A binder for this site on the ribonuclease P protein component faces a mixed chemical problem: exposed aromatic and aliphatic side chains lie among lysines and arginines, across both helices and loops. Covering the nonpolar surface releases water, but any charged group buried along with it needs a new partner.

The target sequence is: MSNTVPTTPNARFTKEQRLLTPTAFREVFDAPERKLHQSHLMAFVRTNTHEQPRVGMAITKRKVPTAVTRNLIKRQIREQFRVKAFSLENKDVVFIIKNSVKGLSNKELKTEINNIFKKIEKK

The starting design, a 67-residue minibinder, is: NEEEDLRRLEALLAGLSEEQLAEFLSVRAEFAEEFEDDDLIFFFRMFVENGGSAEDFRRFAERILAQ

Modelled complex:
């Protein structure tokens, strides 16, 4: 059920790539409290003052040459964020692709995203 | 889809001065092979909203590319 996503009248709040404002994105990227690494992905994490978690991402064509794969990564980040939002508290999270994902399977990409979120989740 | 991307571009560029728009088009031409337009617009607005310049944007973009 869509209990983590606003109803249709508030659908504009469900665009995950817009959950961080440009200013908030810069703050997380410039002054992260934590940097979490996987082989190909990383995340910058900072506590926010907005009683909800937020997510942003920067996915370059150099690191992810095909649009299909860029869209897969975006979808997976948004889907896993949505599912885990309750446990992410007041964290702003910015995903960065630090190494080329050429030849990386969809399963491996999903696993790296999951591992990053697990490190952020409250235990 | 190109029509939705164009509409987003127009909306996200709303409120820019003519000089800021010219600066955006310059950095867009420079970085189009590295970033999608949605990302370029998002990051450029980051610097405009905080009083930054096209040079600040270039430094930020290079930091992302260097990760």

All structures and outcomes here are computed predictions, not measurements. Each substitution is made in the binder, on the best version so far, called the working design.

Would you keep or drop Arg45Ile, in the binder's third helix? Keep it; predicted binding improves, and this becomes the working design. Arginine only grazes target Pro22, whereas isoleucine packs against it. A branched hydrocarbon probably suits the nonpolar proline ring better than a long, charged side chain does.

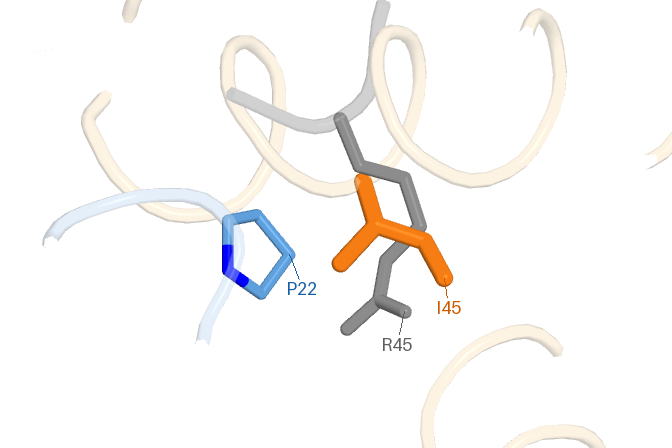
Arg45Ile beside target Pro22, with the old side chain in gray, the new one in orange and the target in blue. In every panel, a dashed line is a polar contact in that particular model; the text counts only contacts that most of the models share.

Do Glu34Gly, Phe35Asp and Met46Leu together enhance binding? No, they greatly reduce predicted binding. In the working design, binder Glu34 pairs backbones with target Lys61 and forms a salt bridge to Arg62, binder Phe35 rests on target Thr60, and binder Met46 covers target Pro22, Phe25 and Arg26. The variant cannot be placed reliably, so no single substitution can be blamed.

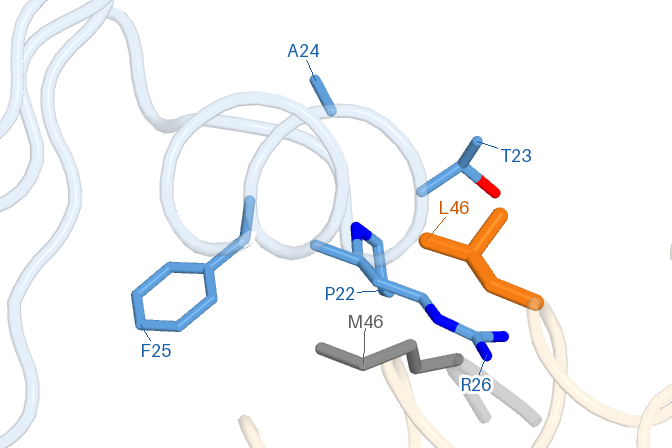
Met46Leu overlaid on the working design's pose, near target Pro22, Phe25 and Arg26.

What is your call on Gly52Asp, in a binder loop: keep, cut or indifferent? Cut; modelled binding worsens. Glycine has no steady partner, and aspartate gains a salt bridge to target Arg26. However, the binder shifts and, despite gains elsewhere, its Phe42 leaves target Thr21, Pro22 and Phe25. In this setting, the lost packing seems to outweigh the new charge pairing.

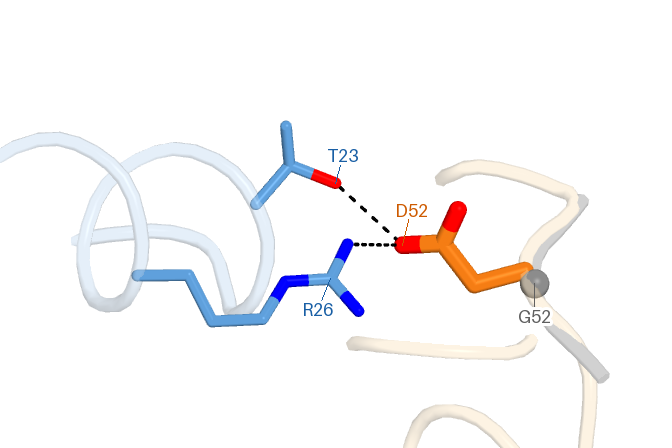
Gly52Asp near target Thr23 and Arg26, with the old binder overlaid on the new pose.

Would you keep or drop Glu34Asp with Asn50Thr and Ile64Met? Either way; predicted binding hardly shifts, and the working design stays. Binder Asp34 preserves glutamate's links to target Lys61 and Arg62. Binder Thr50 rests against target Thr23 and hydrogen bonds to Arg26, where asparagine bonded to Thr23. Binder Met64 adds target Phe25 to the existing Phe29 and Ala58 contacts, without evident net benefit.

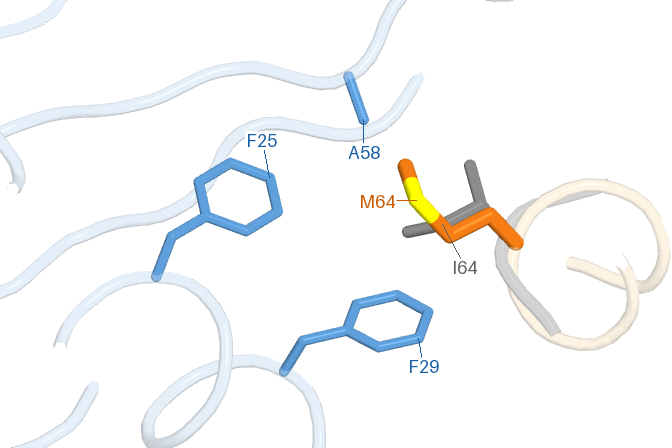
Ile64Met near target Phe25, Phe29 and Ala58, with the old binder overlaid on the new pose.

Does combining Arg8Glu, Glu34Asp and Met46Asp enhance binding? No, computed binding falls sharply. Binder position 8, previously unengaged in the first helix, forms a salt bridge to target Arg12, while binder Asp34 keeps the existing links. Binder Asp46 stays on target Pro22 but trades Phe25 and Arg26 for hydrogen bonding to Thr23. The binder's Phe42 and Leu65 also lose some packing. This design alone cannot show which substitution is responsible.

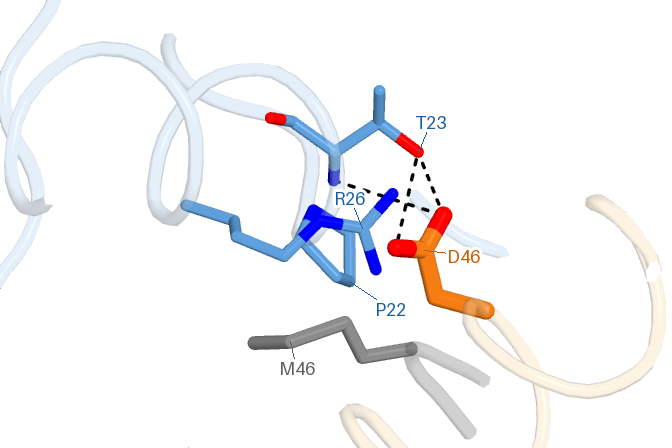
Met46Asp near target Pro22, Thr23 and Arg26, with the old binder overlaid on the new pose.

How would you call Arg8Glu, Phe35Val and Phe47Trp: keep, cut or indifferent? Cut; expected binding is far worse. The binder's Phe35 and Phe47 ordinarily lie against target Thr60 and Arg26, respectively, while its Arg8 has no lasting contact. Shrinking one aromatic residue and enlarging another may spoil the fit, but no dependable arrangement emerges to confirm that.

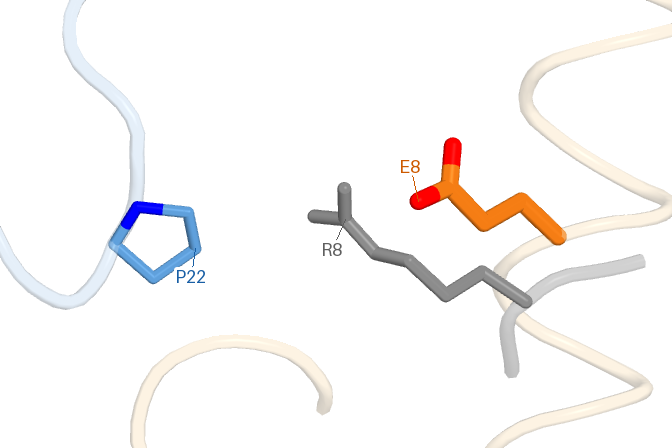
Arg8Glu overlaid on the working design's pose, with target Pro22 drawn.

Would you keep or drop Phe42Trp, Met46Val and Asn50His, all in the third helix? Drop them; predicted binding suffers badly. The original residues cover target Thr21, Pro22, Phe25 and Arg26 and hydrogen bond to Thr23. Reshaping this much of one helical face may prevent it from seating, although the variant's placement is too uncertain to reveal new contacts.

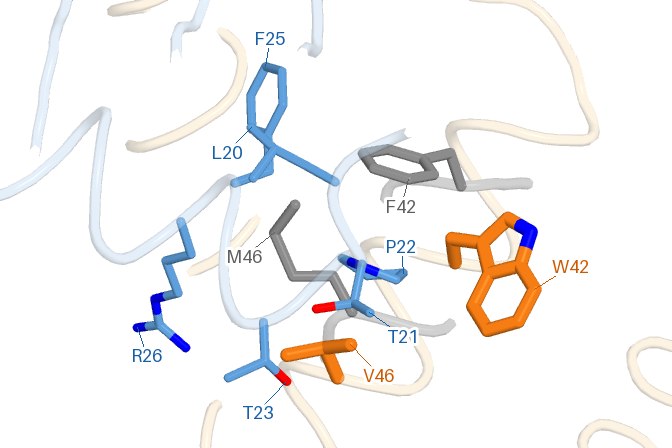
Phe42Trp and Met46Val overlaid on the working design's pose, near target Thr21, Pro22, Phe25 and Arg26.

Do Met46Ile, Arg63Val and Leu65Ile enhance binding? No, they severely reduce modelled binding, leaving no trustworthy docking. Besides changing the methionine over target Pro22, they alter the fourth helix, where binder Arg63 touches target Phe29 and pairs with Asp30, and binder Leu65 meets target Thr60 and Arg62. Valine cannot supply that salt bridge, though its share of the loss is unknown.

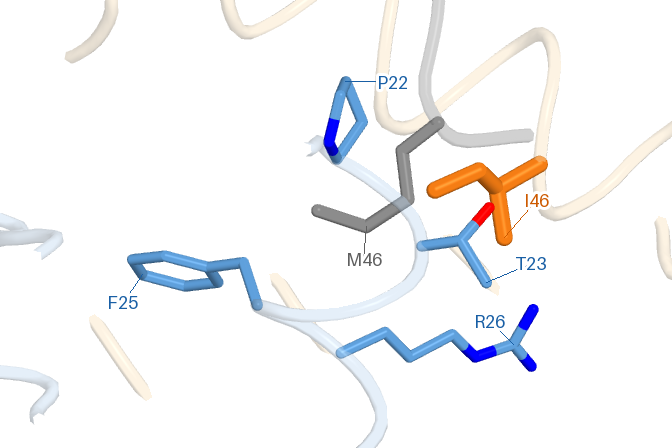
Met46Ile overlaid on the working design's pose, near target Pro22, Thr23, Phe25 and Arg26.

What about Ile45Leu: keep, cut or indifferent? Cut; predicted binding worsens. Isoleucine sits against target Pro22, which leucine scarcely reaches. Since these side chains are isomers, shape is the likely explanation: branching next to the backbone appears to put carbon where the proline can meet it.

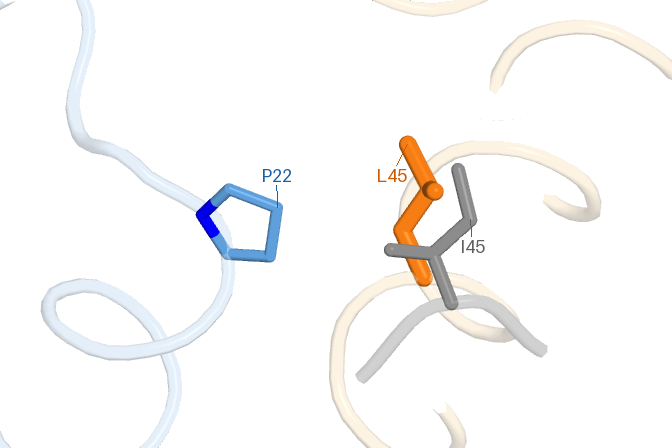
Ile45Leu beside target Pro22.

Would you keep or drop Glu36Asp with Phe42Asp? Drop them; computed binding suffers greatly. In its loop, binder Asp36 retains the salt bridges to target Arg70 and Lys74. Binder Asp42 abandons target Thr21, Pro22 and Phe25 for a salt bridge with Arg78. The binder moves, and its Phe43, Met46 and Phe47 lose contacts too. Removing the aromatic ring is the likelier cause, though it is not tested alone.

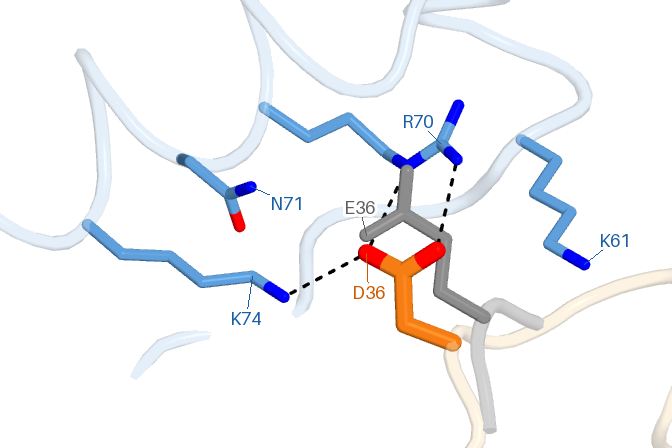
Glu36Asp near target Arg70 and Lys74, with the old binder overlaid on the new pose.

Does Met46Val alone enhance binding? No, it reduces predicted binding. Methionine spans target Pro22, Phe25 and Arg26, but valine retains only Pro22, and the binder shifts. Valine presumably gives up reach without offering any polar interaction in exchange.

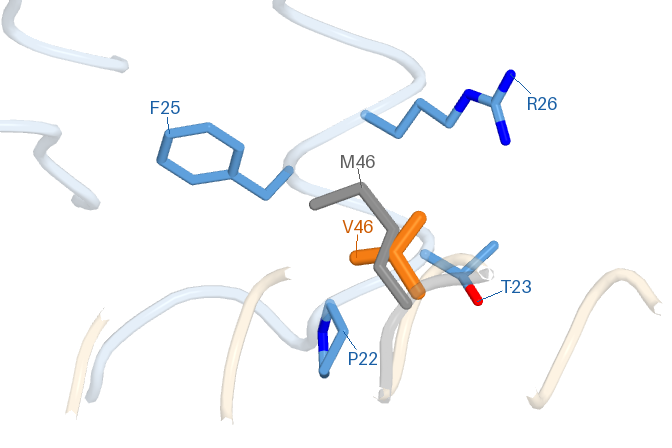
Met46Val near target Pro22, Thr23, Phe25 and Arg26.

What is your call on Phe35Arg: keep, cut or indifferent? Cut; modelled binding is far worse. This loop phenylalanine lies on target Thr60, and with arginine in its place the binder finds no convincing position. A plausible reason is that the substitution removes ring packing while bringing positive charge toward target Lys61, Arg62 and Lys63.

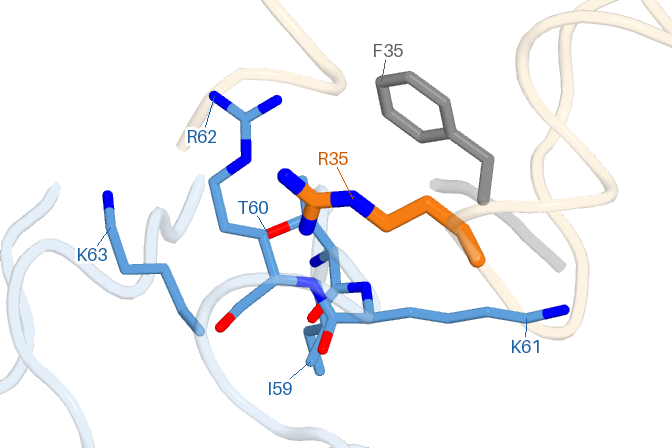
Phe35Arg overlaid on the working design's pose, near target residues Ile59 through Lys63.

Would you keep or drop Phe42Val with Gln67Val? Drop them; expected binding suffers. At the binder's end, Val67 keeps target Phe29 and Ile96 and adds Lys98. The pose changes, however, and binder Val42 touches target Phe13 instead of Thr21, Pro22 and Phe25, while binder Phe43 also leaves target Phe25. This again suggests a role for the ring at 42, without isolating it.

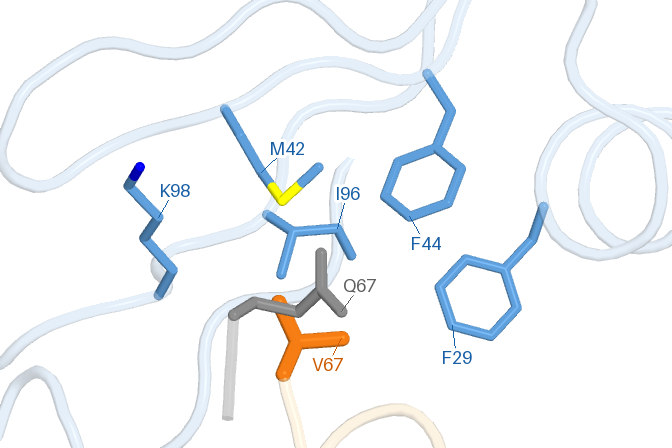
Gln67Val near target Phe29, Ile96 and Lys98.

Do Glu34Asp and Met46Asp enhance binding? Yes, they enhance predicted binding, and both enter the working design. Binder Asp34 still holds target Lys61 and Arg62. Binder Asp46 gives up target Phe25 but keeps Pro22, hydrogen bonds to Thr23 and forms a salt bridge with Arg26. These polar gains may explain the result, even though binder Ile64 loses target Ala58. The earlier design carrying this pair differs only by Arg8Glu, which marks that substitution as harmful in this combination.

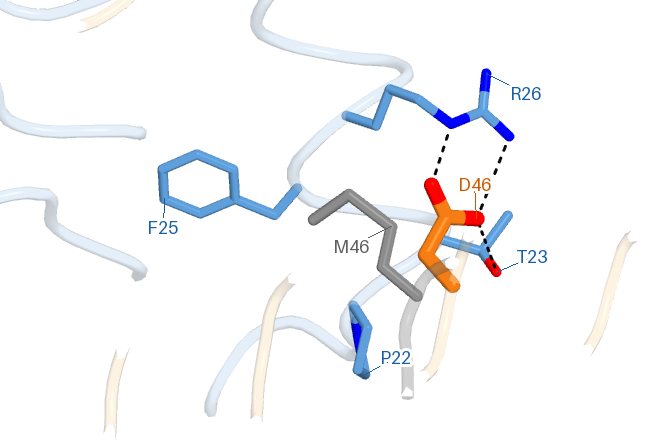
Met46Asp near target Pro22, Thr23, Phe25 and Arg26.

How would you call Leu21Arg, Asp46Ser and Gly52Asp: keep, cut or indifferent? Keep; computed binding improves greatly, and all three join the working design. Binder position 21, in the second helix, has no steady contact before or after. Binder Ser46 hydrogen bonds to target Thr23 and Arg26, while the salt bridge to that arginine passes to binder Asp52. The binder's Arg63 and Leu65 gain hydrogen bonds to target Phe29 and Lys63, and its Ile64 regains target Ala58. Gly52Asp is unfavorable alone, so it may need a small polar neighbor at 46, but the credit cannot be divided.

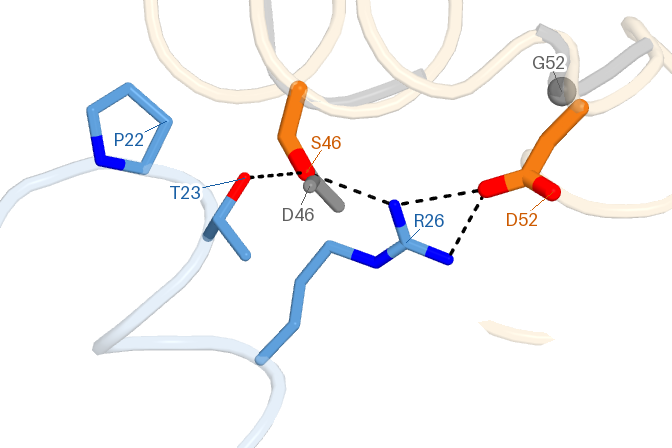
Asp46Ser and Gly52Asp near target Pro22, Thr23 and Arg26.

Would you keep or drop Ala32Gly with Ile64Lys? Drop them; predicted binding suffers heavily, and the complex is no longer well defined. Binder Ala32 hydrogen bonds through its backbone to target Lys61, and binder Ile64 sits on target Phe29 and Ala58. Glycine could loosen the second helix, and lysine would bring charge to a nonpolar patch; either or both may matter.

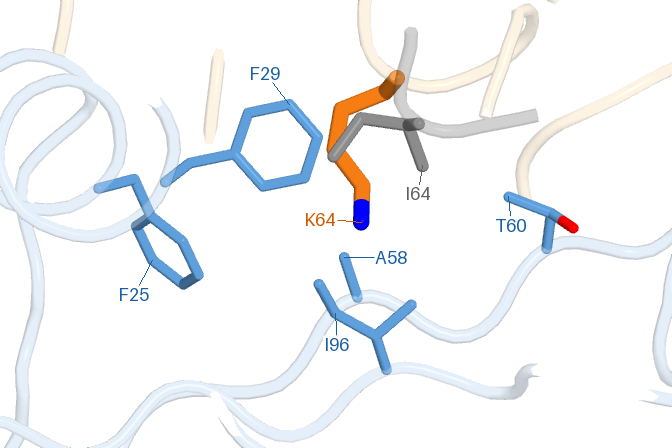
Ile64Lys near target Phe25, Phe29 and Ala58.

Do Ala32Trp, Glu36Arg and Phe60Tyr enhance binding? No, they greatly reduce modelled binding. Binder Trp32 preserves the backbone bond to target Lys61. Binder Arg36 still touches target Arg70, but forfeits glutamate's salt bridges and puts positive charge near Lys74. Binder Tyr60 keeps target Arg26 and Phe29 but loses Phe25, and the third helix's hydrogen bonds to target Thr23 disappear. Charge reversal is a reasonable suspect, though not an isolated one.

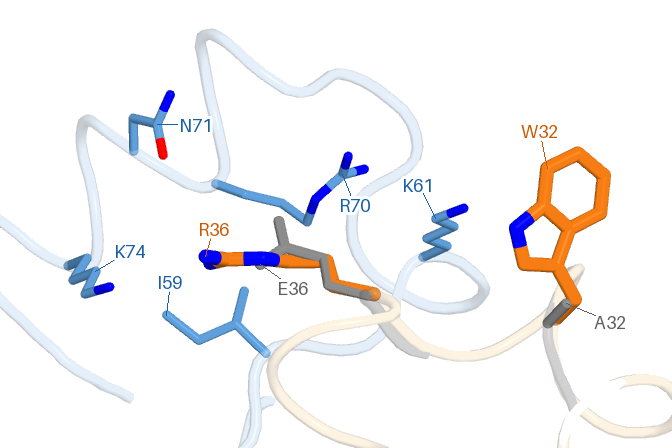
Glu36Arg and Ala32Trp near target Lys61, Arg70 and Lys74.

The best design overall carries Leu21Arg, Glu34Asp, Arg45Ile, Met46Ser and Gly52Asp, and is predicted to bind far better than the start. Its sequence is: NEEEDLRRLEALLAGLSEEQRAEFLSVRAEFAEDFEDDDLIFFFISFVENGDSAEDFRRFAERILAQ

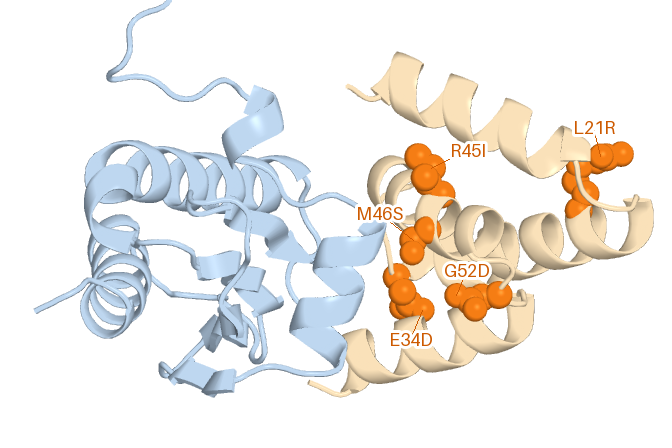
The final complex, with the target in pale blue, the binder in pale orange and side chains that differ from the start as orange spheres.

Around the target helix running from Pro22 to Asp30, the predictions favor closely fitted nonpolar packing edged with polar partners. The binder supplies the packing through phenylalanines at 42, 43, 47 and 60 and isoleucines at 45 and 64. Target Thr23 and Arg26 are best served by a small hydrogen-bonding residue at binder position 46, particularly serine accompanied by Asn50 and Asp52, while binder Arg63 pairs with target Asp30.

Along the target's basic stretch, the predictions favor acidic residues at binder positions 34 and 36, facing target Arg62, Arg70 and Lys74, with phenylalanine between them on target Thr60. They argue against arginine at binder position 35, leucine or arginine at 45 and valine at 46. On evidence from combined substitutions, they also discourage positive charge at 36 or 64, glutamate at 8, and replacing the binder's Phe42, even when a new salt bridge comes in exchange.